Mutating a nanobody against a KfrA DNA-binding domain

The surface covered by this nanobody was mostly helical, with leucine, valine, alanine and phenylalanine side chains lying among polar residues and short stretches of loop. It belonged to the target, a KfrA N-terminal DNA-binding domain-containing protein from Burkholderiales.

Target sequence: MTNQYPEVLARLRTDISLTVERLHAGTSPSEIANGLLAQGLTTMEIVIVFREATGASIRDLKGFGQWWSERGVTDRDAFDSWAAKAFLQ

Starting nanobody: QVQLVESGGGLVQAGGSLRLSCAASGSISRIYSMGWYRQAPGKQRDFLAVILRGGGTSYADSVKGRFTISRDNAKNTAYLQMNSLKVEDTAVYYCAATLLGEGGNVYWGQGTQVTVSS

Modelled complex:
């Protein structure tokens, strides 16, 4: 994946900007994550969007997959509680 | 940037209560997460609680049921209500915050001492 990473970030720019605005408005992380999945983003792309929107490190976001499946987040309370802690770190 | 100022610390008897406040000032429009950590002498800084702008919270197991975090978004202030205090809660309590769209910076307050006597 030689030069694809900068292209991925450029492709995600609108999603990142919209995610910042939705988080600021109080939309839950689980709702945003499920919406991004429905738009066709991969799990790694969704993690990148949250990293860029919140400043959380990729390492702290690796727990993302614990509540994640091909249908997104189903236990939204557990995911949102984990995410809240991850976003402060 | 952002400045965080804690208040409400002090000396309290075991079983008692304290309410800490953390007021944010400066470039505060994008503050997203606000939370509390504490550090006792010789120990690592421990996570206690976090609250997101939308109201979502998370707590360390050691304080669940005794501590409650809240925030007033209009004042950009977070609060930590601490009930049923134990001697083991003695520490310096730090407020922390992050801003949306800023890469990884956590802003910290100066800390406020809480001392629980038996």
């Amino acid at each position: 994946m030689t030069n694809q990473y900068p292209e991925v970030l450029a492709r995600l720019r609108t999603d990142i900007s919209l995610t910042v605005e939705r988080l600021h408005a109080g939309t839950s992380p689980s709702e945003i994550a499920n919406g991004l999945l429905a738009q066709g983003l991969t799990t790694m792309e969704i993690v990148i969007v949250f990293r860029e929107a919140t400043g959380a490190s990729i390492r702290d976001l690796k727990g993302f997959g614990q509540w994640w499946s091909e249908r997104g987040v189903t236990d939204r309370d557990a995911f949102d509680s984990w995410a809240a802690k991850a976003f402060l770190q | 940037q952002v400045q965080l100022v804690e208040s409400g610390g002090g000396l309290v008897q075991a079983g008692g209560s304290l309410r800490l406040s953390c007021a944010a000032s400066g470039s505060i429009s994008r503050i997203y997460s606000m939370g509390w950590y504490r550090q006792a002498p010789g120990k690592q800084r421990d996570f206690l609680a976090v609250i997101l702008r939308g109201g979502g919270t998370s707590y360390a197991d050691s304080v669940k049921g005794r501590f409650t975090i809240s925030r007033d978004n209009a004042k950009n202030t977070a609060y930590l209500q601490m009930n049923s205090l134990k001697v083991e809660d003695t520490a310096v309590y730090y407020c922390a915050a992050t801003l949306l769209g800023e890469g990884g910076n956590v802003y910290w307050g100066q800390g406020t001492q809480v001392t629980v006597s038996s």

Residues are numbered sequentially along each chain, not by an antibody scheme. At the start, the nanobody's CDR1, CDR2 and CDR3 loops all reached the target helix carrying Val20, Leu23 and His24. Together with framework residues, they also covered the target's C-terminal stretch from Ser81 to Leu88.

All structures and effects on binding described here were computed, not measured. Each variant added one mutation to the baseline, the best design up to that point, and was compared with it.

1. M34V shortened a CDR1 methionine that only grazed the target's Leu88. The variant was a far poorer predicted binder than the starting design, and no reliable model of its complex emerged. So marginal a contact did not explain the loss, though Met34 may have supported the nanobody's own fold.

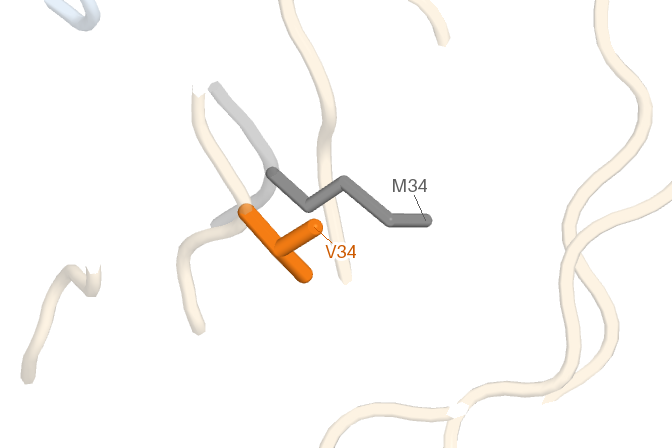
The M34V site, with the old side chain in gray and the new one in orange; target residues, blue in the close-ups, are too distant to appear here. These views use one predicted model apiece and draw its polar contacts as dashes; the text goes by what most predictions agree on, which may be fewer bonds.

2. T98R replaced a CDR3 threonine that rested against the target's Leu88. This mutation was expected to enhance affinity and became part of the baseline. Arg98 kept the Leu88 contact and formed hydrogen bonds to the target backbone at Gly55, Leu88 and Gln89. Elsewhere, nanobody Val50 gained a contact with target Lys85, while nanobody Phe47 lost its contact with Leu88. The gain probably came from arginine's long side chain, which could carry hydrogen-bond donors to backbone oxygens beyond threonine's reach.

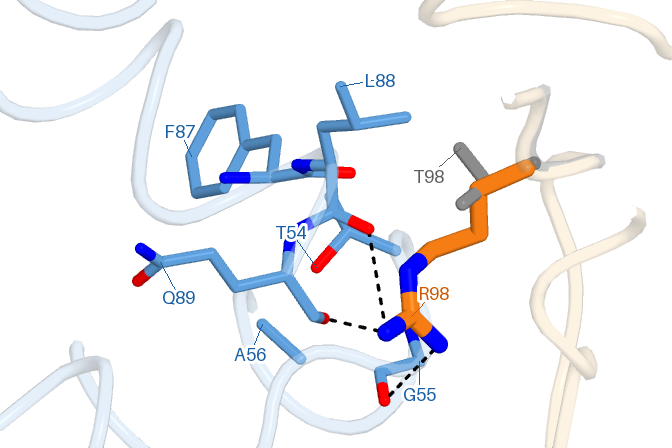
T98R beside target residues Gly55, Leu88 and Gln89.

3. G101L added a side chain to a CDR3 glycine whose backbone was hydrogen-bonded to that of the target's Ala53. The result was a better predicted binder, and the baseline now carried both T98R and G101L. Leu101 preserved the backbone bond and lay against target Val20, while its neighbor Leu100 picked up a contact with target Thr54. Covering more nonpolar surface without giving up the existing bond was the likely benefit.

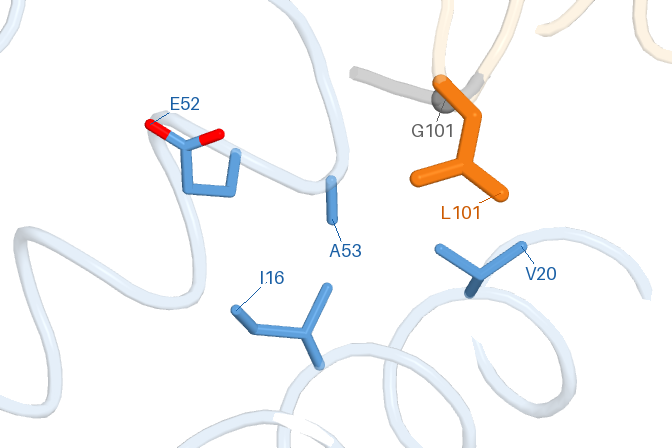
G101L with Ile16, Val20, Glu52 and Ala53 of the target.

4. L100M exchanged the CDR3 leucine that touched target Val20, Leu23, His24 and Thr54 for an unbranched, more flexible methionine. The change was expected to reduce affinity and was not kept. Met100 still met Val20, Leu23 and His24, but not Thr54. Nanobody Tyr32, Ser33 and Arg98 gained contacts with target Thr54, Phe87 and Gly55, respectively, while nanobody Leu52 parted from target Pro29. Leucine's branched shape seemed to fit this patch better, even though both side chains are hydrophobic.

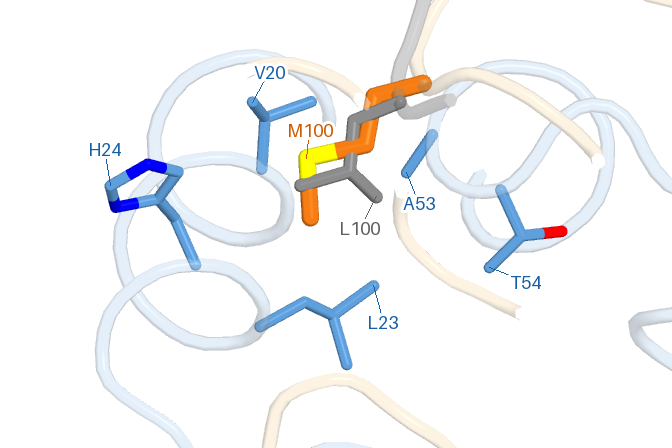
L100M among target residues Val20, Leu23, His24 and Thr54.

5. In CDR2, R53I replaced an arginine that leaned on the target's His24 and hydrogen-bonded to its backbone. Predicted affinity was about the same, so the baseline retained Arg53. Ile53 stayed against His24 without the hydrogen bond, which suggested that the bond added little or that nonpolar contact made up for it.

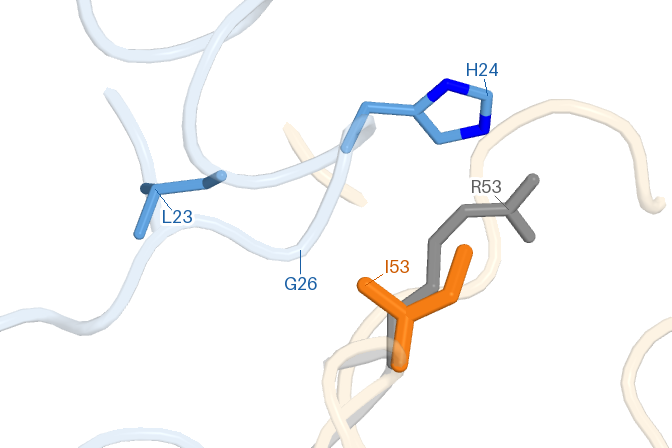
R53I near the target's Leu23, His24 and Gly26.

6. G54T put threonine in place of a CDR2 glycine that lightly brushed target Gly26. This was a much poorer predicted binder, with no dependable placement on the target. The loop may have needed a backbone conformation that glycine adopts easily, or lacked room for a branched side chain.

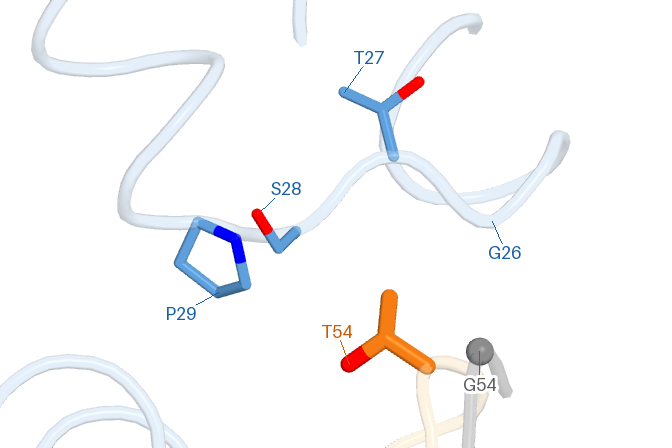
G54T alongside target residues Gly26, Thr27, Ser28 and Pro29.

7. L100A trimmed to a methyl group the CDR3 side chain that covered target Val20, Leu23, His24 and Thr54. The mutation was expected to reduce affinity sharply, and the complex could not be modelled with confidence. Alanine was probably too short to span the patch. Taken with L100M, this suggested that hydrophobic bulk mattered most here and that shape refined the fit.

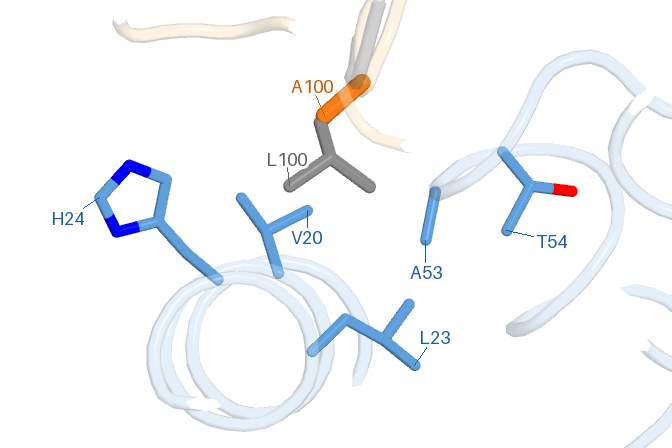
L100A laid onto the baseline's pose, with target Val20, Leu23, His24 and Thr54.

8. R98K substituted lysine for the CDR3 arginine that contacted target Leu88 and bonded to the backbone of Gly55, Leu88 and Gln89. The variant was a comparable predicted binder, and Arg98 stayed. Lys98 still touched Leu88 and bonded to Gly55 and Gln89, although the bond to Leu88 disappeared, as did the contact between nanobody Leu100 and target Thr54. A long, positively charged donor apparently mattered more than the exact bonding pattern.

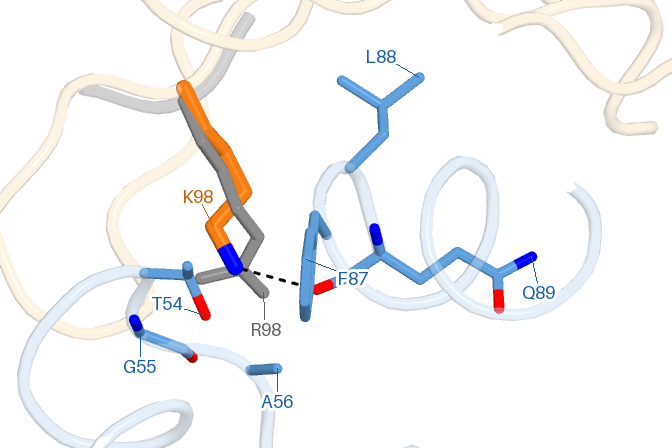
R98K with the target's Thr54, Gly55, Leu88 and Gln89.

9. R98I placed a branched, nonpolar side chain at the same position, where arginine had linked the target's Gly55 loop to its C-terminal Leu88 and Gln89. A far poorer predicted binder resulted, without a trustworthy bound structure. Isoleucine's side chain cannot form hydrogen bonds, but the original threonine had also lacked arginine's bonds to the target. Pressing a larger, wholly nonpolar group toward backbone oxygens may have carried an extra cost.

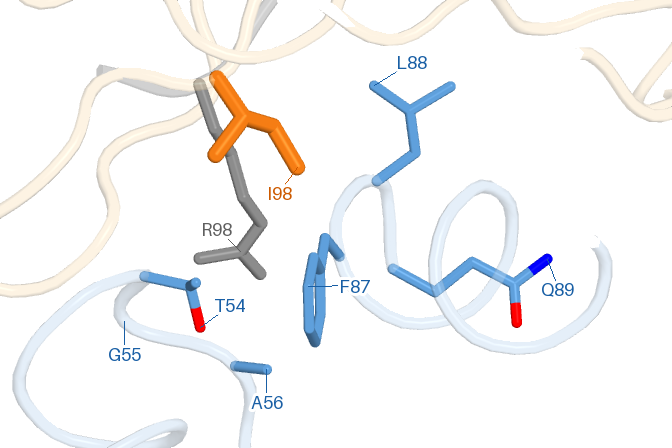
R98I next to target residues Gly55, Phe87, Leu88 and Gln89.

10. Y32K replaced the CDR1 tyrosine that lay against target Leu23 and Phe87. It was expected to reduce affinity greatly, and the nanobody's position on the target became uncertain. A broad aromatic ring probably suited these hydrophobic residues, whereas lysine offered a narrower surface and a charge that is costly to bury.

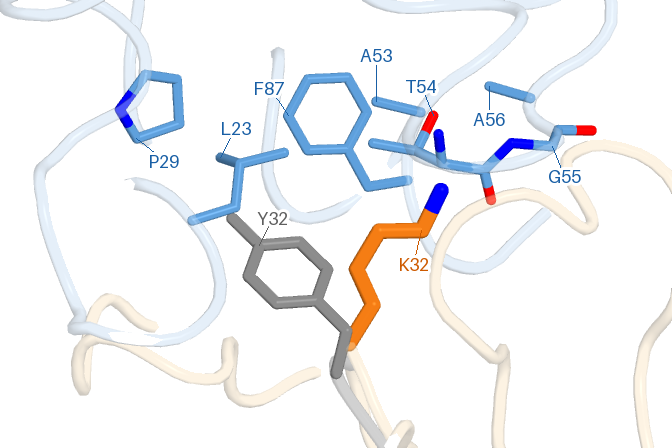
Y32K superimposed on the baseline's pose, with target Leu23, Pro29, Thr54 and Phe87.

11. V50F enlarged a CDR2 valine that sat against the target's Ala84 and Leu88. The variant was a much poorer predicted binder and gave no convincing complex. Valine may already have filled the space beside this helix, leaving too little for a phenyl ring.

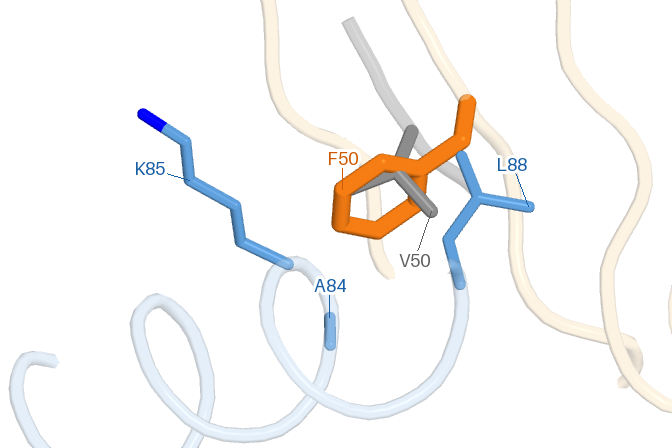
V50F facing Ala84, Lys85 and Leu88 of the target.

12. G35F introduced an aromatic ring at a CDR1 glycine that made only glancing contact with target Leu88. This mutation was expected to reduce affinity severely, and no bound arrangement could be assigned reliably. The absence of a side chain at position 35 may have been what left room for Leu88 to settle against the nanobody.

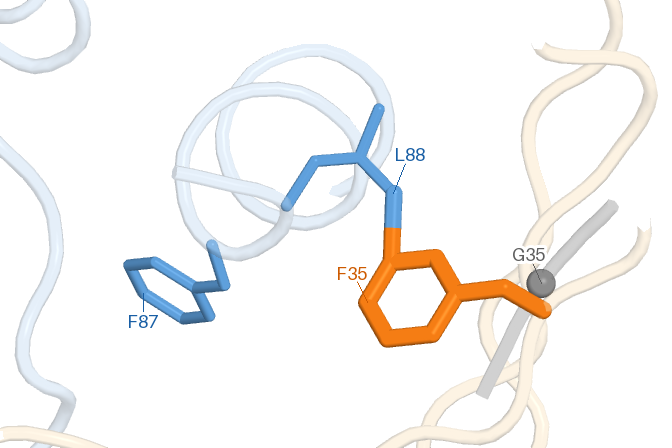
G35F beside target residues Phe87 and Leu88.

13. L52F swapped in phenylalanine for the CDR2 leucine nestled among target Pro29, Ala84 and Phe87. The outcome was a far poorer predicted binder whose contacts could not be established. Since both residues are hydrophobic, the likely problem was the fit of a larger, flat ring among those neighbors.

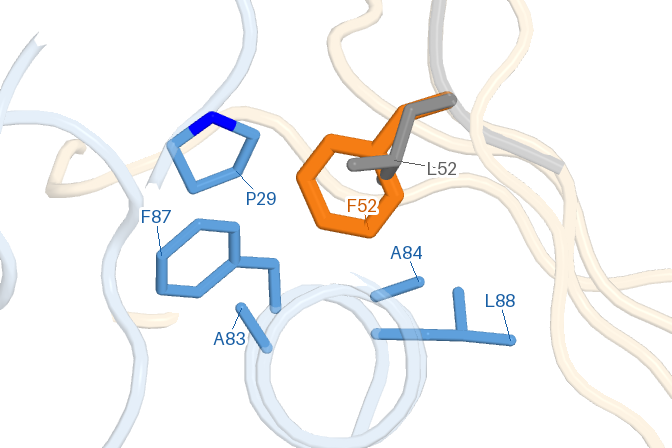
L52F laid onto the baseline's pose, near target Pro29, Ala84 and Phe87.

14. G103L changed a CDR3 glycine at the edge of contact with target Thr54 and Gly55. It was expected to reduce affinity by a wide margin, and the binding geometry was left unresolved. Leucine may have crowded the target loop or disturbed a CDR3 turn that depended on glycine.

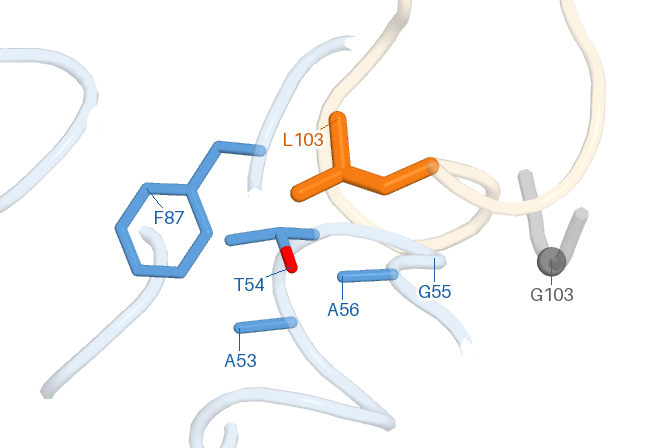
G103L overlaid on the baseline's pose, with target Ala53, Thr54, Gly55 and Ala56.

15. V50Y put tyrosine at the CDR2 position where valine met target Ala84 and Leu88. This variant was a much poorer predicted binder than the baseline and yielded no reliable complex. Its agreement with V50F pointed to aromatic bulk as the probable obstacle, with or without a hydroxyl group.

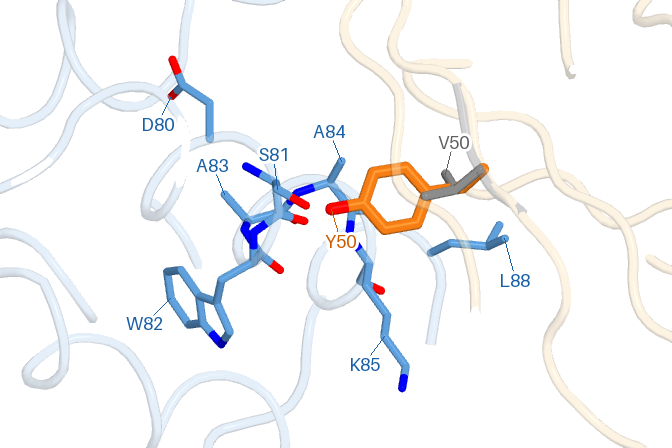
V50Y placed on the baseline's pose, beside target Ser81, Ala84, Lys85 and Leu88.

16. S29D brought a negative charge to a CDR1 position whose backbone was hydrogen-bonded to target His24. Expected affinity was essentially unchanged, and the mutation was not carried forward. Asp29 kept the bond, although nanobody Leu100 lost touch with target Thr54. Because the bond came from the main chain, it probably depended little on the side chain.

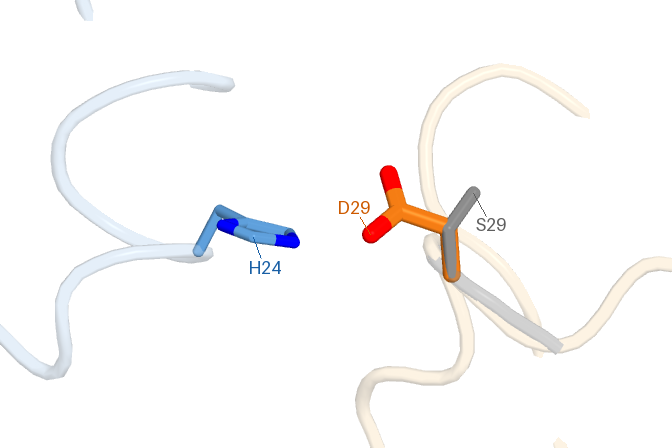
S29D next to the target's His24.

The best design overall combined T98R and G101L and was a far better predicted binder than the starting nanobody. Its interface was modelled with confidence and also included a hydrogen bond from nanobody Ser33 to the backbone of target Phe87.

Final nanobody: QVQLVESGGGLVQAGGSLRLSCAASGSISRIYSMGWYRQAPGKQRDFLAVILRGGGTSYADSVKGRFTISRDNAKNTAYLQMNSLKVEDTAVYYCAARLLLEGGNVYWGQGTQVTVSS

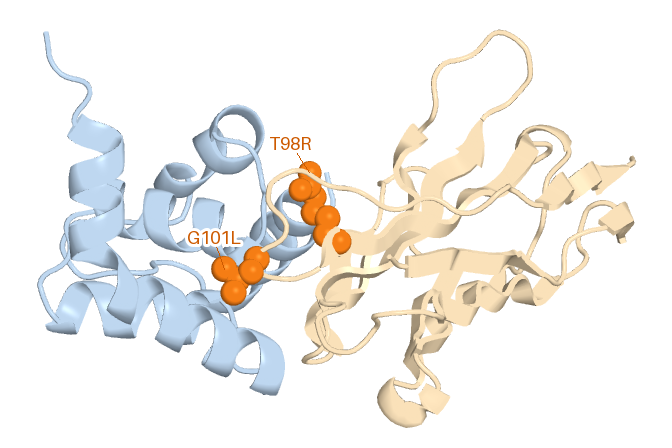
The whole final complex, with the target in pale blue, the nanobody in pale orange and the side chains of its Arg98 and Leu101 as orange spheres.

Against this target, the predictions favored closely fitted hydrophobic contacts together with hydrogen bonds to exposed backbone. In CDR3, that meant leucines at positions 100 and 101 to cover the target helix around Val20, and a long, positively charged residue at 98, arginine or lysine, to reach the target's Gly55 loop and C terminus. They also favored keeping the nanobody's aromatic Tyr32 against target Leu23 and Phe87, and its aliphatic Val50 and Leu52 against the helix carrying target Ala84, Phe87 and Leu88. Nanobody positions 29 and 53 each tolerated the one alternative tried.

The nanobody changes to avoid, on these predictions, were aromatic rings at 35, 50 or 52, lysine at 32, isoleucine at 98, and a smaller or more flexible side chain at 100. Its Met34, Gly35, Gly54 and Gly103 were best left alone, so having little contact with the target did not make a position free to change.